Target, a DUF3291 domain-containing protein from Bacillales: MLISVTRVRLKGRWALPFFIYHIVRSNQQLNGAAGMLHSDLTRDSWIVGWTMSAWENKDRMLEYRNRGDHAKAMRIARRIGDEFEAVHWEADTIPSWTEAKTRLHQKYGRKSDTRKR

Starting minibinder, 79 residues: DDDDDDDNPADFFFAAQQFGNYWVSILAKVAKGGASELAKVIKSFGIDSEDDLKLFKTMLKTYLKAKKELKAEKKKKKQ

The predicted pose of the binder on its target:
Amino acid sequence: MLISVTRVRLKGRWALPFFIYHIVRSNQQLNGAAGMLHSDLTRDSWIVGWTMSAWENKDRMLEYRNRGDHAKAMRIARRIGDEFEAVHWEADTIPSWTEAKTRLHQKYGRKSDTRKR
Amino acid sequence: DDDDDDDNPADFFFAAQQFGNYWVSILAKVAKGGASELAKVIKSFGIDSEDDLKLFKTMLKTYLKAKKELKAEKKKKKQ
Repeated sequence: MLISVTRVRLKGRWALPFFIYHIVRSNQQLNGAAGMLHSDLTRDSWIVGWTMSAWENKDRMLEYRNRGDHAKAMRIARRIGDEFEAVHWEADTIPSWTEAKTRLHQKYGRKSDTRKR
Repeated sequence: DDDDDDDNPADFFFAAQQFGNYWVSILAKVAKGGASELAKVIKSFGIDSEDDLKLFKTMLKTYLKAKKELKAEKKKKKQ
């Protein structure tokens, strides 16, 4: 199965109301996507969130990932977001959050997030 | 792997939606449950400053405004 892990850091706490507004207006849901086997979410802070999803295969994940209006999403992301990071790998079991965070930070050349909330 | 480019807009949209839906779920519960549910959120999130509470209330107001706008737009489409 394919494991997909993402990390989002907003530019600051001031971005949260604007972020909420756009999420509500977009009215999209991840749950129930074809080929998704597992989803989980955790946060490090109000502005740093982590998502994990598991897919039957990479093609299922790509089908979902490539939906939507990417141009609009990019404009919103660049206005309110500081970091948008993702890592994907094949696995037989659902990883721990410790392993998932380690893999993502290694991809981006760091051991962990040491910056302020 | 070329598909895993840091600048892939689909990854940004995917990540933002999930993190945003997390917050929206919390705000929806508070909007439905009122003061009782707000007290639970204050305790579980460790909201311990006036600035944190003000920010959360602003997020709740923004959630309610966006929901009201969607409801009004759906009524116009039906008419």

The site spanned target strands and their flanking helices. Binder helix 2 laid Phe19 against a hydrophobic patch around target Val8, Leu10 and Ile47, and Trp23 against target Leu16, Ile20 and Trp46. Helix 4 ran along target Arg13 to Arg25, while acidic helix 1 reached target Lys58. All structures and binding outcomes here were computed, not measured.

The Phe14Lys, Ala16Leu and Tyr63Phe variant gave a predicted gain in binding over the start. In helix 2, Lys14 gave up packing on target Thr6, Leu30 and Trp55 but hydrogen-bonded to the target Arg67 backbone. Leu16 settled against target Val8, Phe19 and Ala77, plausibly filling space that alanine had left. Phe63 kept the contact with target Val24. No edit could be credited alone, and this variant became the parent sequence.

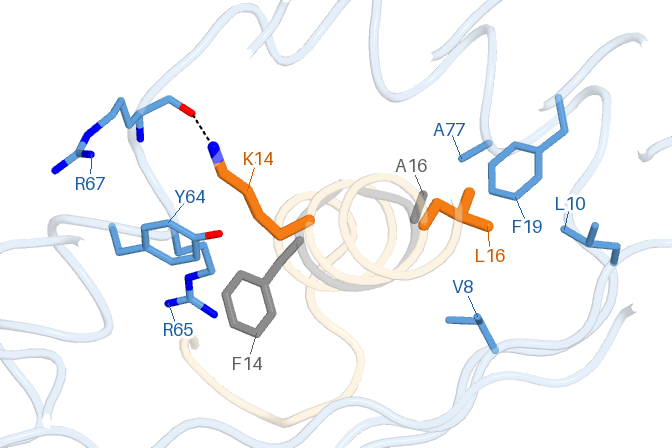
Phe14Lys and Ala16Leu near target Val8, Phe19, Tyr64 and Arg67, with old side chains gray, new ones orange and target residues blue. In every panel, a dashed line is a polar contact in that particular model; the text counts only contacts that most of the models share.

Predicted affinity was maintained with Asp2Gly and Leu16Met. Gly2 lost helix 1's salt bridge from that position to target Lys58, while the longer Met16 kept leucine's partners and added target Leu10 and Ile80. The effects may have been small or offsetting. The parent sequence stayed.

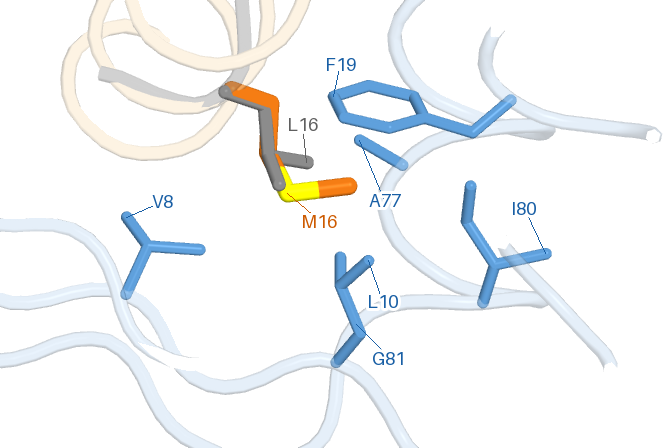
Leu16Met among target Val8, Leu10, Phe19, Ala77 and Ile80.

With Asp2Phe, Asp52Glu and Phe63Arg in the sequence, predicted affinity was far lower. The binder could not be placed reliably, so its new contacts were unknown. Removing the charge that paired with target Lys58, or putting arginine against hydrophobic target Val24, may have contributed. The edits were dropped.

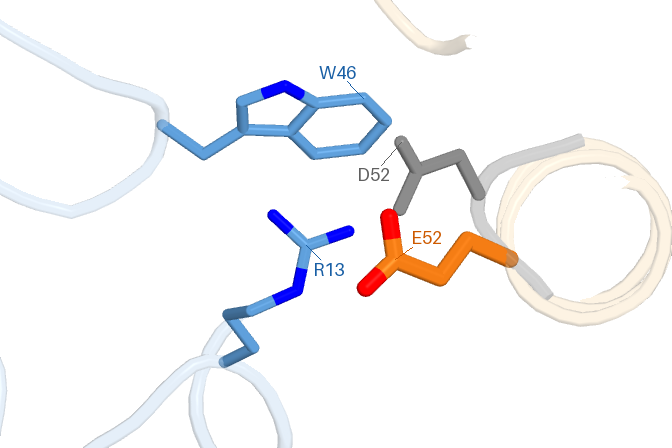
Asp52Glu overlaid on the parent pose, beside target Arg13 and Trp46.

Phe12Tyr with Glu69Ala: essentially no change in predicted binding. In helix 2, Tyr12 held only target Phe84, where phenylalanine had also met Val8, Ala77 and Gly81. In helix 4, Ala69 lost a hydrogen bond to target Tyr21 and a salt bridge to target Arg25, suggesting that these links were dispensable. Neither edit was kept.

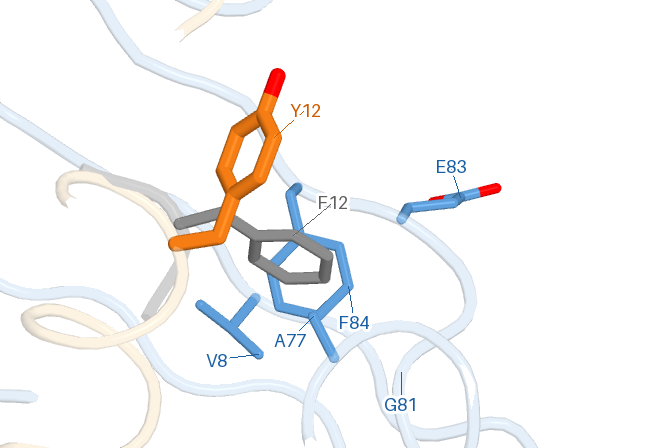
Phe12Tyr near target Val8, Ala77, Gly81 and Phe84.

The Tyr22Gln, Asp52Trp and Phe63Trp variant showed a large predicted loss relative to the parent sequence and was discarded. The binder adopted a different pose. Gln22 lost tyrosine's hold on target Leu41 and Arg43, Trp52 lay on target Ile20 instead of pairing with Arg13, and Trp63 had no stable partner. Lost anchors and added bulk were both plausible causes.

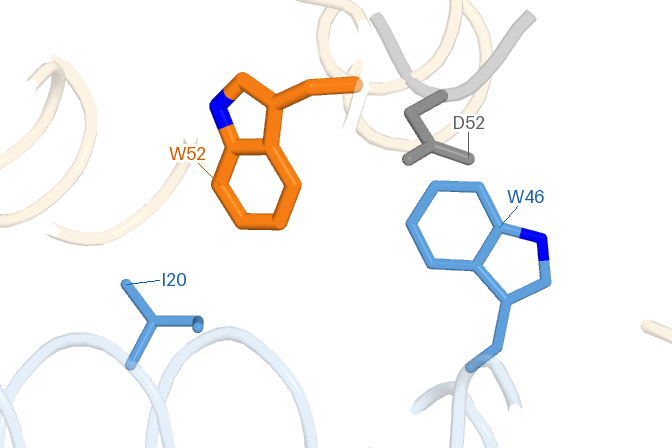
Asp52Trp near target Ile20 and Trp46, with the parent binder overlaid on the variant's pose.

Predicted affinity increased with Asn8Ser and Asp11Ala. Loop residue Ser8 let go of target Arg65, and Ala11 in helix 2 still packed against target Arg65 and Phe84 but lost the salt bridge. Binder Asp6 now paired with that arginine, so the smaller side chains may have let helix 1 engage it. Both edits entered the parent sequence.

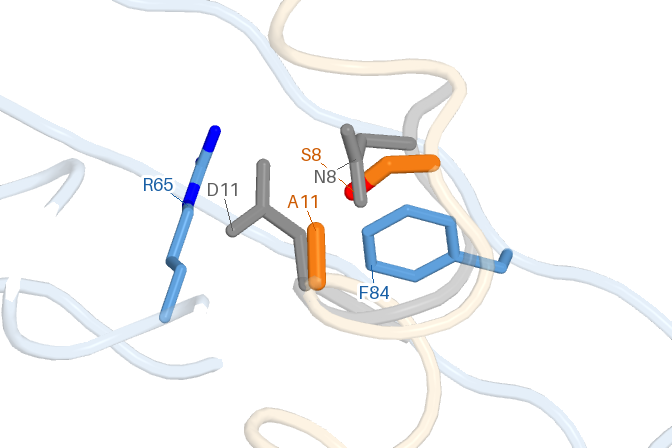
Asp11Ala and Asn8Ser beside target Arg65 and Phe84.

Once Ala10Gly and Phe63Tyr were in, modelled affinity was about unchanged. Binder position 10 only grazed target Arg65 and His70 with either residue. Tyr63 rested on target Val24 as phenylalanine had, so its hydroxyl seemed to matter little. The parent sequence was retained.

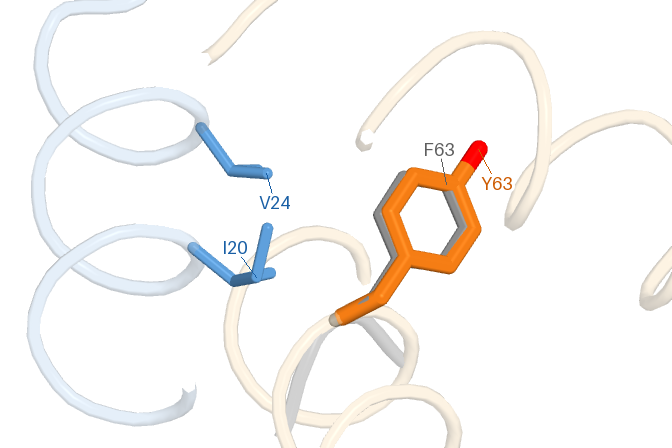
Phe63Tyr near target Ile20 and Val24.

Asp7Asn, Asp48Asn and Asp52Glu: no appreciable change in computed binding. The two neutralized loop positions had little or no target contact before or after. Glu52 lost a salt bridge to target Arg117 but kept the one to Arg13 and the packing on Trp46, suggesting that either acid could serve. None was carried forward.

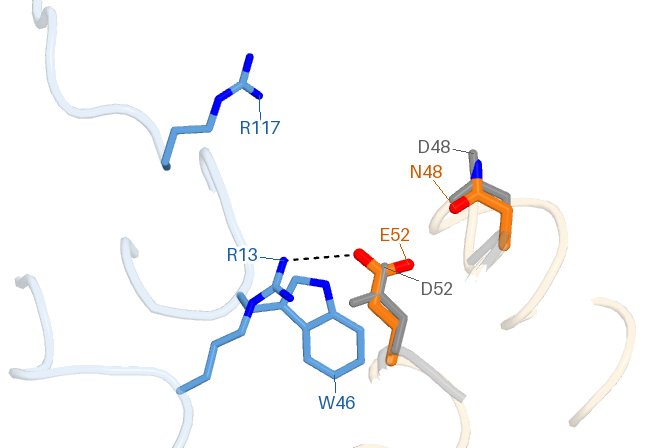
Asp52Glu and Asp48Asn with target Arg13, Trp46 and Arg117.

The Asp3Ala, Phe12Arg and Phe45Leu variant was predicted to bind about as well as the parent sequence, which stayed. Ala3 lost the salt bridge to target Lys107, Arg12 retained only target Phe84, and Leu45 in helix 3 scarcely reached target Arg43, where phenylalanine had packed. The contacts did not explain why these losses were tolerated.

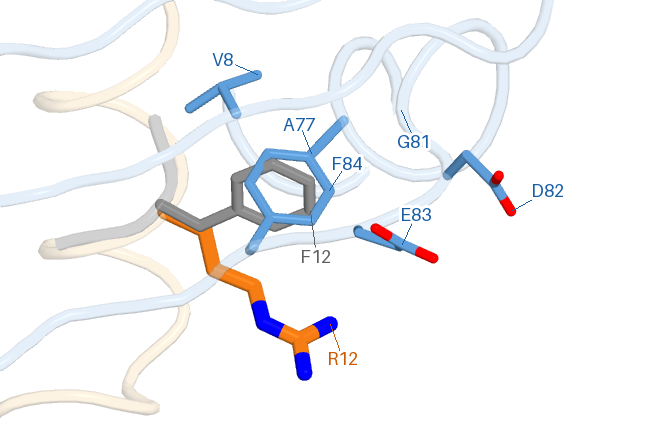
Phe12Arg near target Val8, Ala77, Glu83 and Phe84.

Predicted affinity decreased with Ala15Phe and Phe19Met, both in helix 2. Phe15 spread over target Thr6, Val8, Gly49 and Thr51, but Met19 lost target Val8, Leu10, Ile47 and Val48 while picking up Leu41. A new ring one turn away apparently could not replace the original in that hydrophobic patch. The pair was dropped.

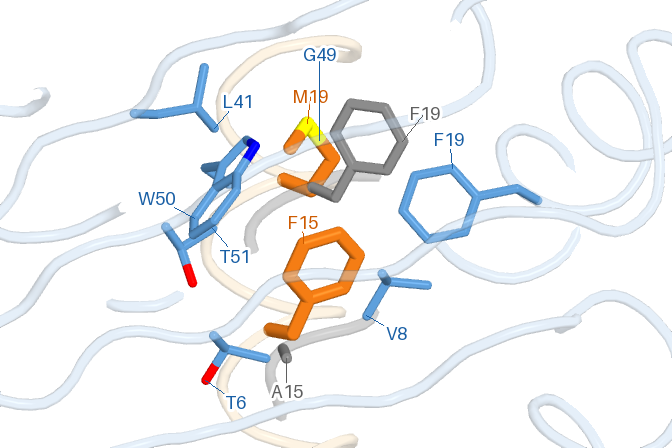
Phe19Met and Ala15Phe among target Thr6, Val8, Phe19, Leu41 and Gly49.

With Gln18Ala and Asn21Val in helix 2, expected affinity stayed about level. Ala18 still touched target Thr51 but lost the hydrogen bond to it and the contact with Leu30. Val21 kept target Leu30 and added Gln28, perhaps compensating. The parent sequence stood.

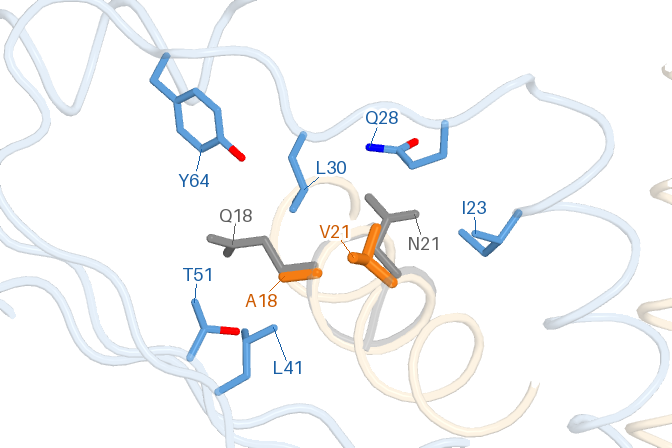
Gln18Ala and Asn21Val near target Gln28, Leu30 and Thr51.

Asp3Glu with Met59Leu: a better predicted binder, and the new parent sequence. Glu3 stayed against target Lys107 without the salt bridge. In helix 4, Leu59 kept target Leu16 and Trp46 and exchanged Ile20 for Pro17. Branched, less flexible leucine may have suited this hydrophobic surface, although the contacts gave no clear explanation and neither edit was tested alone.

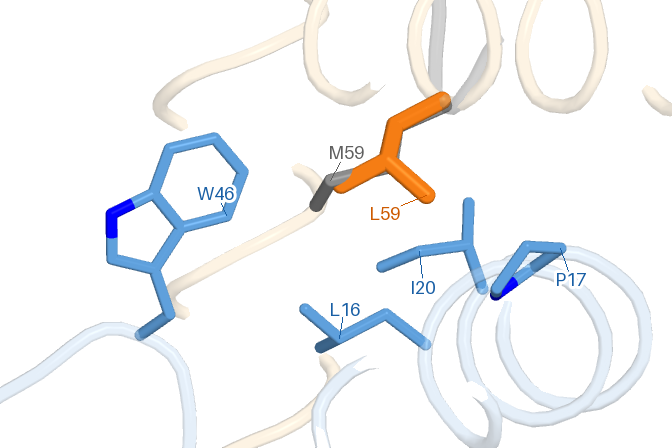
Met59Leu among target Leu16, Pro17, Ile20 and Trp46.

The Phe19Pro and Phe45Ile variant showed a predicted loss in binding and was set aside. The pose shifted, and Pro19 left the hydrophobic patch, only brushing target Leu30 and Leu41. Ile45 traded packing on target Arg43 and Trp46 for a backbone hydrogen bond to that arginine. Besides removing the aromatic ring, proline probably strained helix 2, since it cannot donate a backbone hydrogen bond.

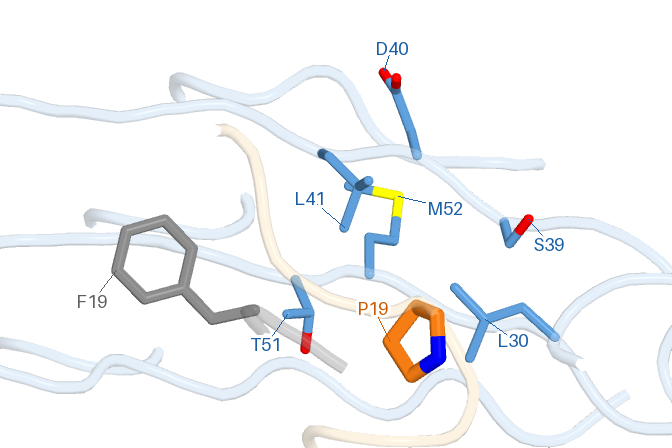
Phe19Pro near target Leu30, Leu41 and Thr51, with the parent binder overlaid on the variant's pose.

Predicted affinity fell sharply with Asp6Pro, Phe56Tyr and Leu70Phe, and no trustworthy pose emerged. Binder Asp6 had formed salt bridges with target Arg65 and Lys107 and a hydrogen bond with His88, none of which a proline side chain could supply. Larger helix 4 side chains against target Trp46 and Val24 may also have interfered. The edits were discarded.

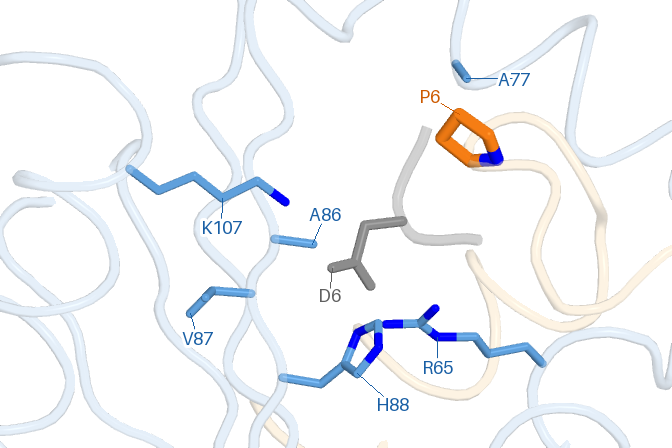
Asp6Pro overlaid on the parent pose, near target Arg65, His88 and Lys107.

Once Asn21Thr and Leu55Glu were in, computed affinity was far lower, and the binder's placement was uncertain. Asn21 had touched target Leu30, and Leu55 in helix 4 had lain against target Arg13 and Trp46. Since position 21 had accepted valine, a charge beside the tryptophan seemed the likelier cause, though it was not isolated. Neither edit was kept.

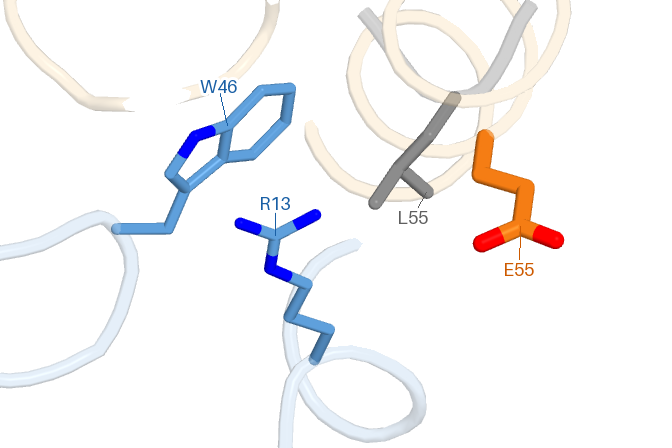
Leu55Glu overlaid on the parent pose, beside target Arg13 and Trp46.

Asp6Pro, Phe45Leu and Leu59Met: a worse predicted binder, also dropped. Pro6 lost the polar links to target Arg65, His88 and Lys107. Leu45 lost target Trp46 and only skimmed Arg43, while Met59 returned from target Pro17 to Ile20. Both variants carrying Pro6 fared worse, which suggested that the aspartate mattered, though the other edits could have contributed.

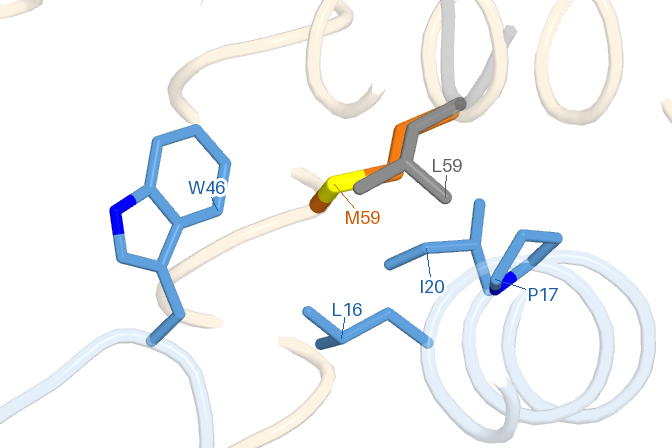
Leu59Met among target Leu16, Pro17, Ile20 and Trp46.

The best design carried Asp3Glu, Asn8Ser, Asp11Ala, Phe14Lys, Ala16Leu, Met59Leu and Tyr63Phe. It was predicted to bind far better than the start, with a confidently modelled interface.

Final sequence: DDEDDDDSPAAFFKALQQFGNYWVSILAKVAKGGASELAKVIKSFGIDSEDDLKLFKTLLKTFLKAKKELKAEKKKKKQ

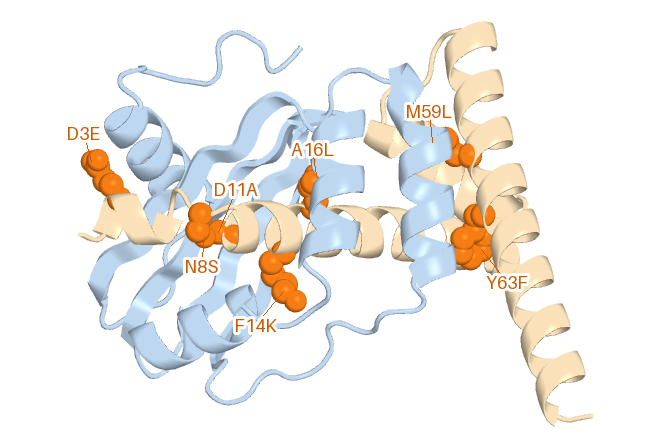
The final complex, with the target pale blue, the binder pale orange and side chains that differ from the start as orange spheres.

The predictions favored a hydrophobic face on binder helix 2: an aromatic Phe19 against the target strands, leucine or methionine at 16, and Tyr22 and Trp23 packing and hydrogen-bonding at target Arg43 and Trp46. Lysine at binder position 14 and small residues at 8 and 11 accompanied gains. On helix 4, they favored leucines at 55 and 59 around target Trp46, phenylalanine or tyrosine at 63 on target Val24, and an acid at 52 facing target Arg13. On helix 1, they favored Asp6 between target Arg65 and Lys107. Binder positions 12, 18 and 69 appeared more forgiving.

Because edits always came in groups, the cautions remained inferences. The predictions disfavored variants with proline at binder position 6 or 19, no aromatic ring at 19 or 22, charge at 55 or 63, or tryptophan at 52 and 63.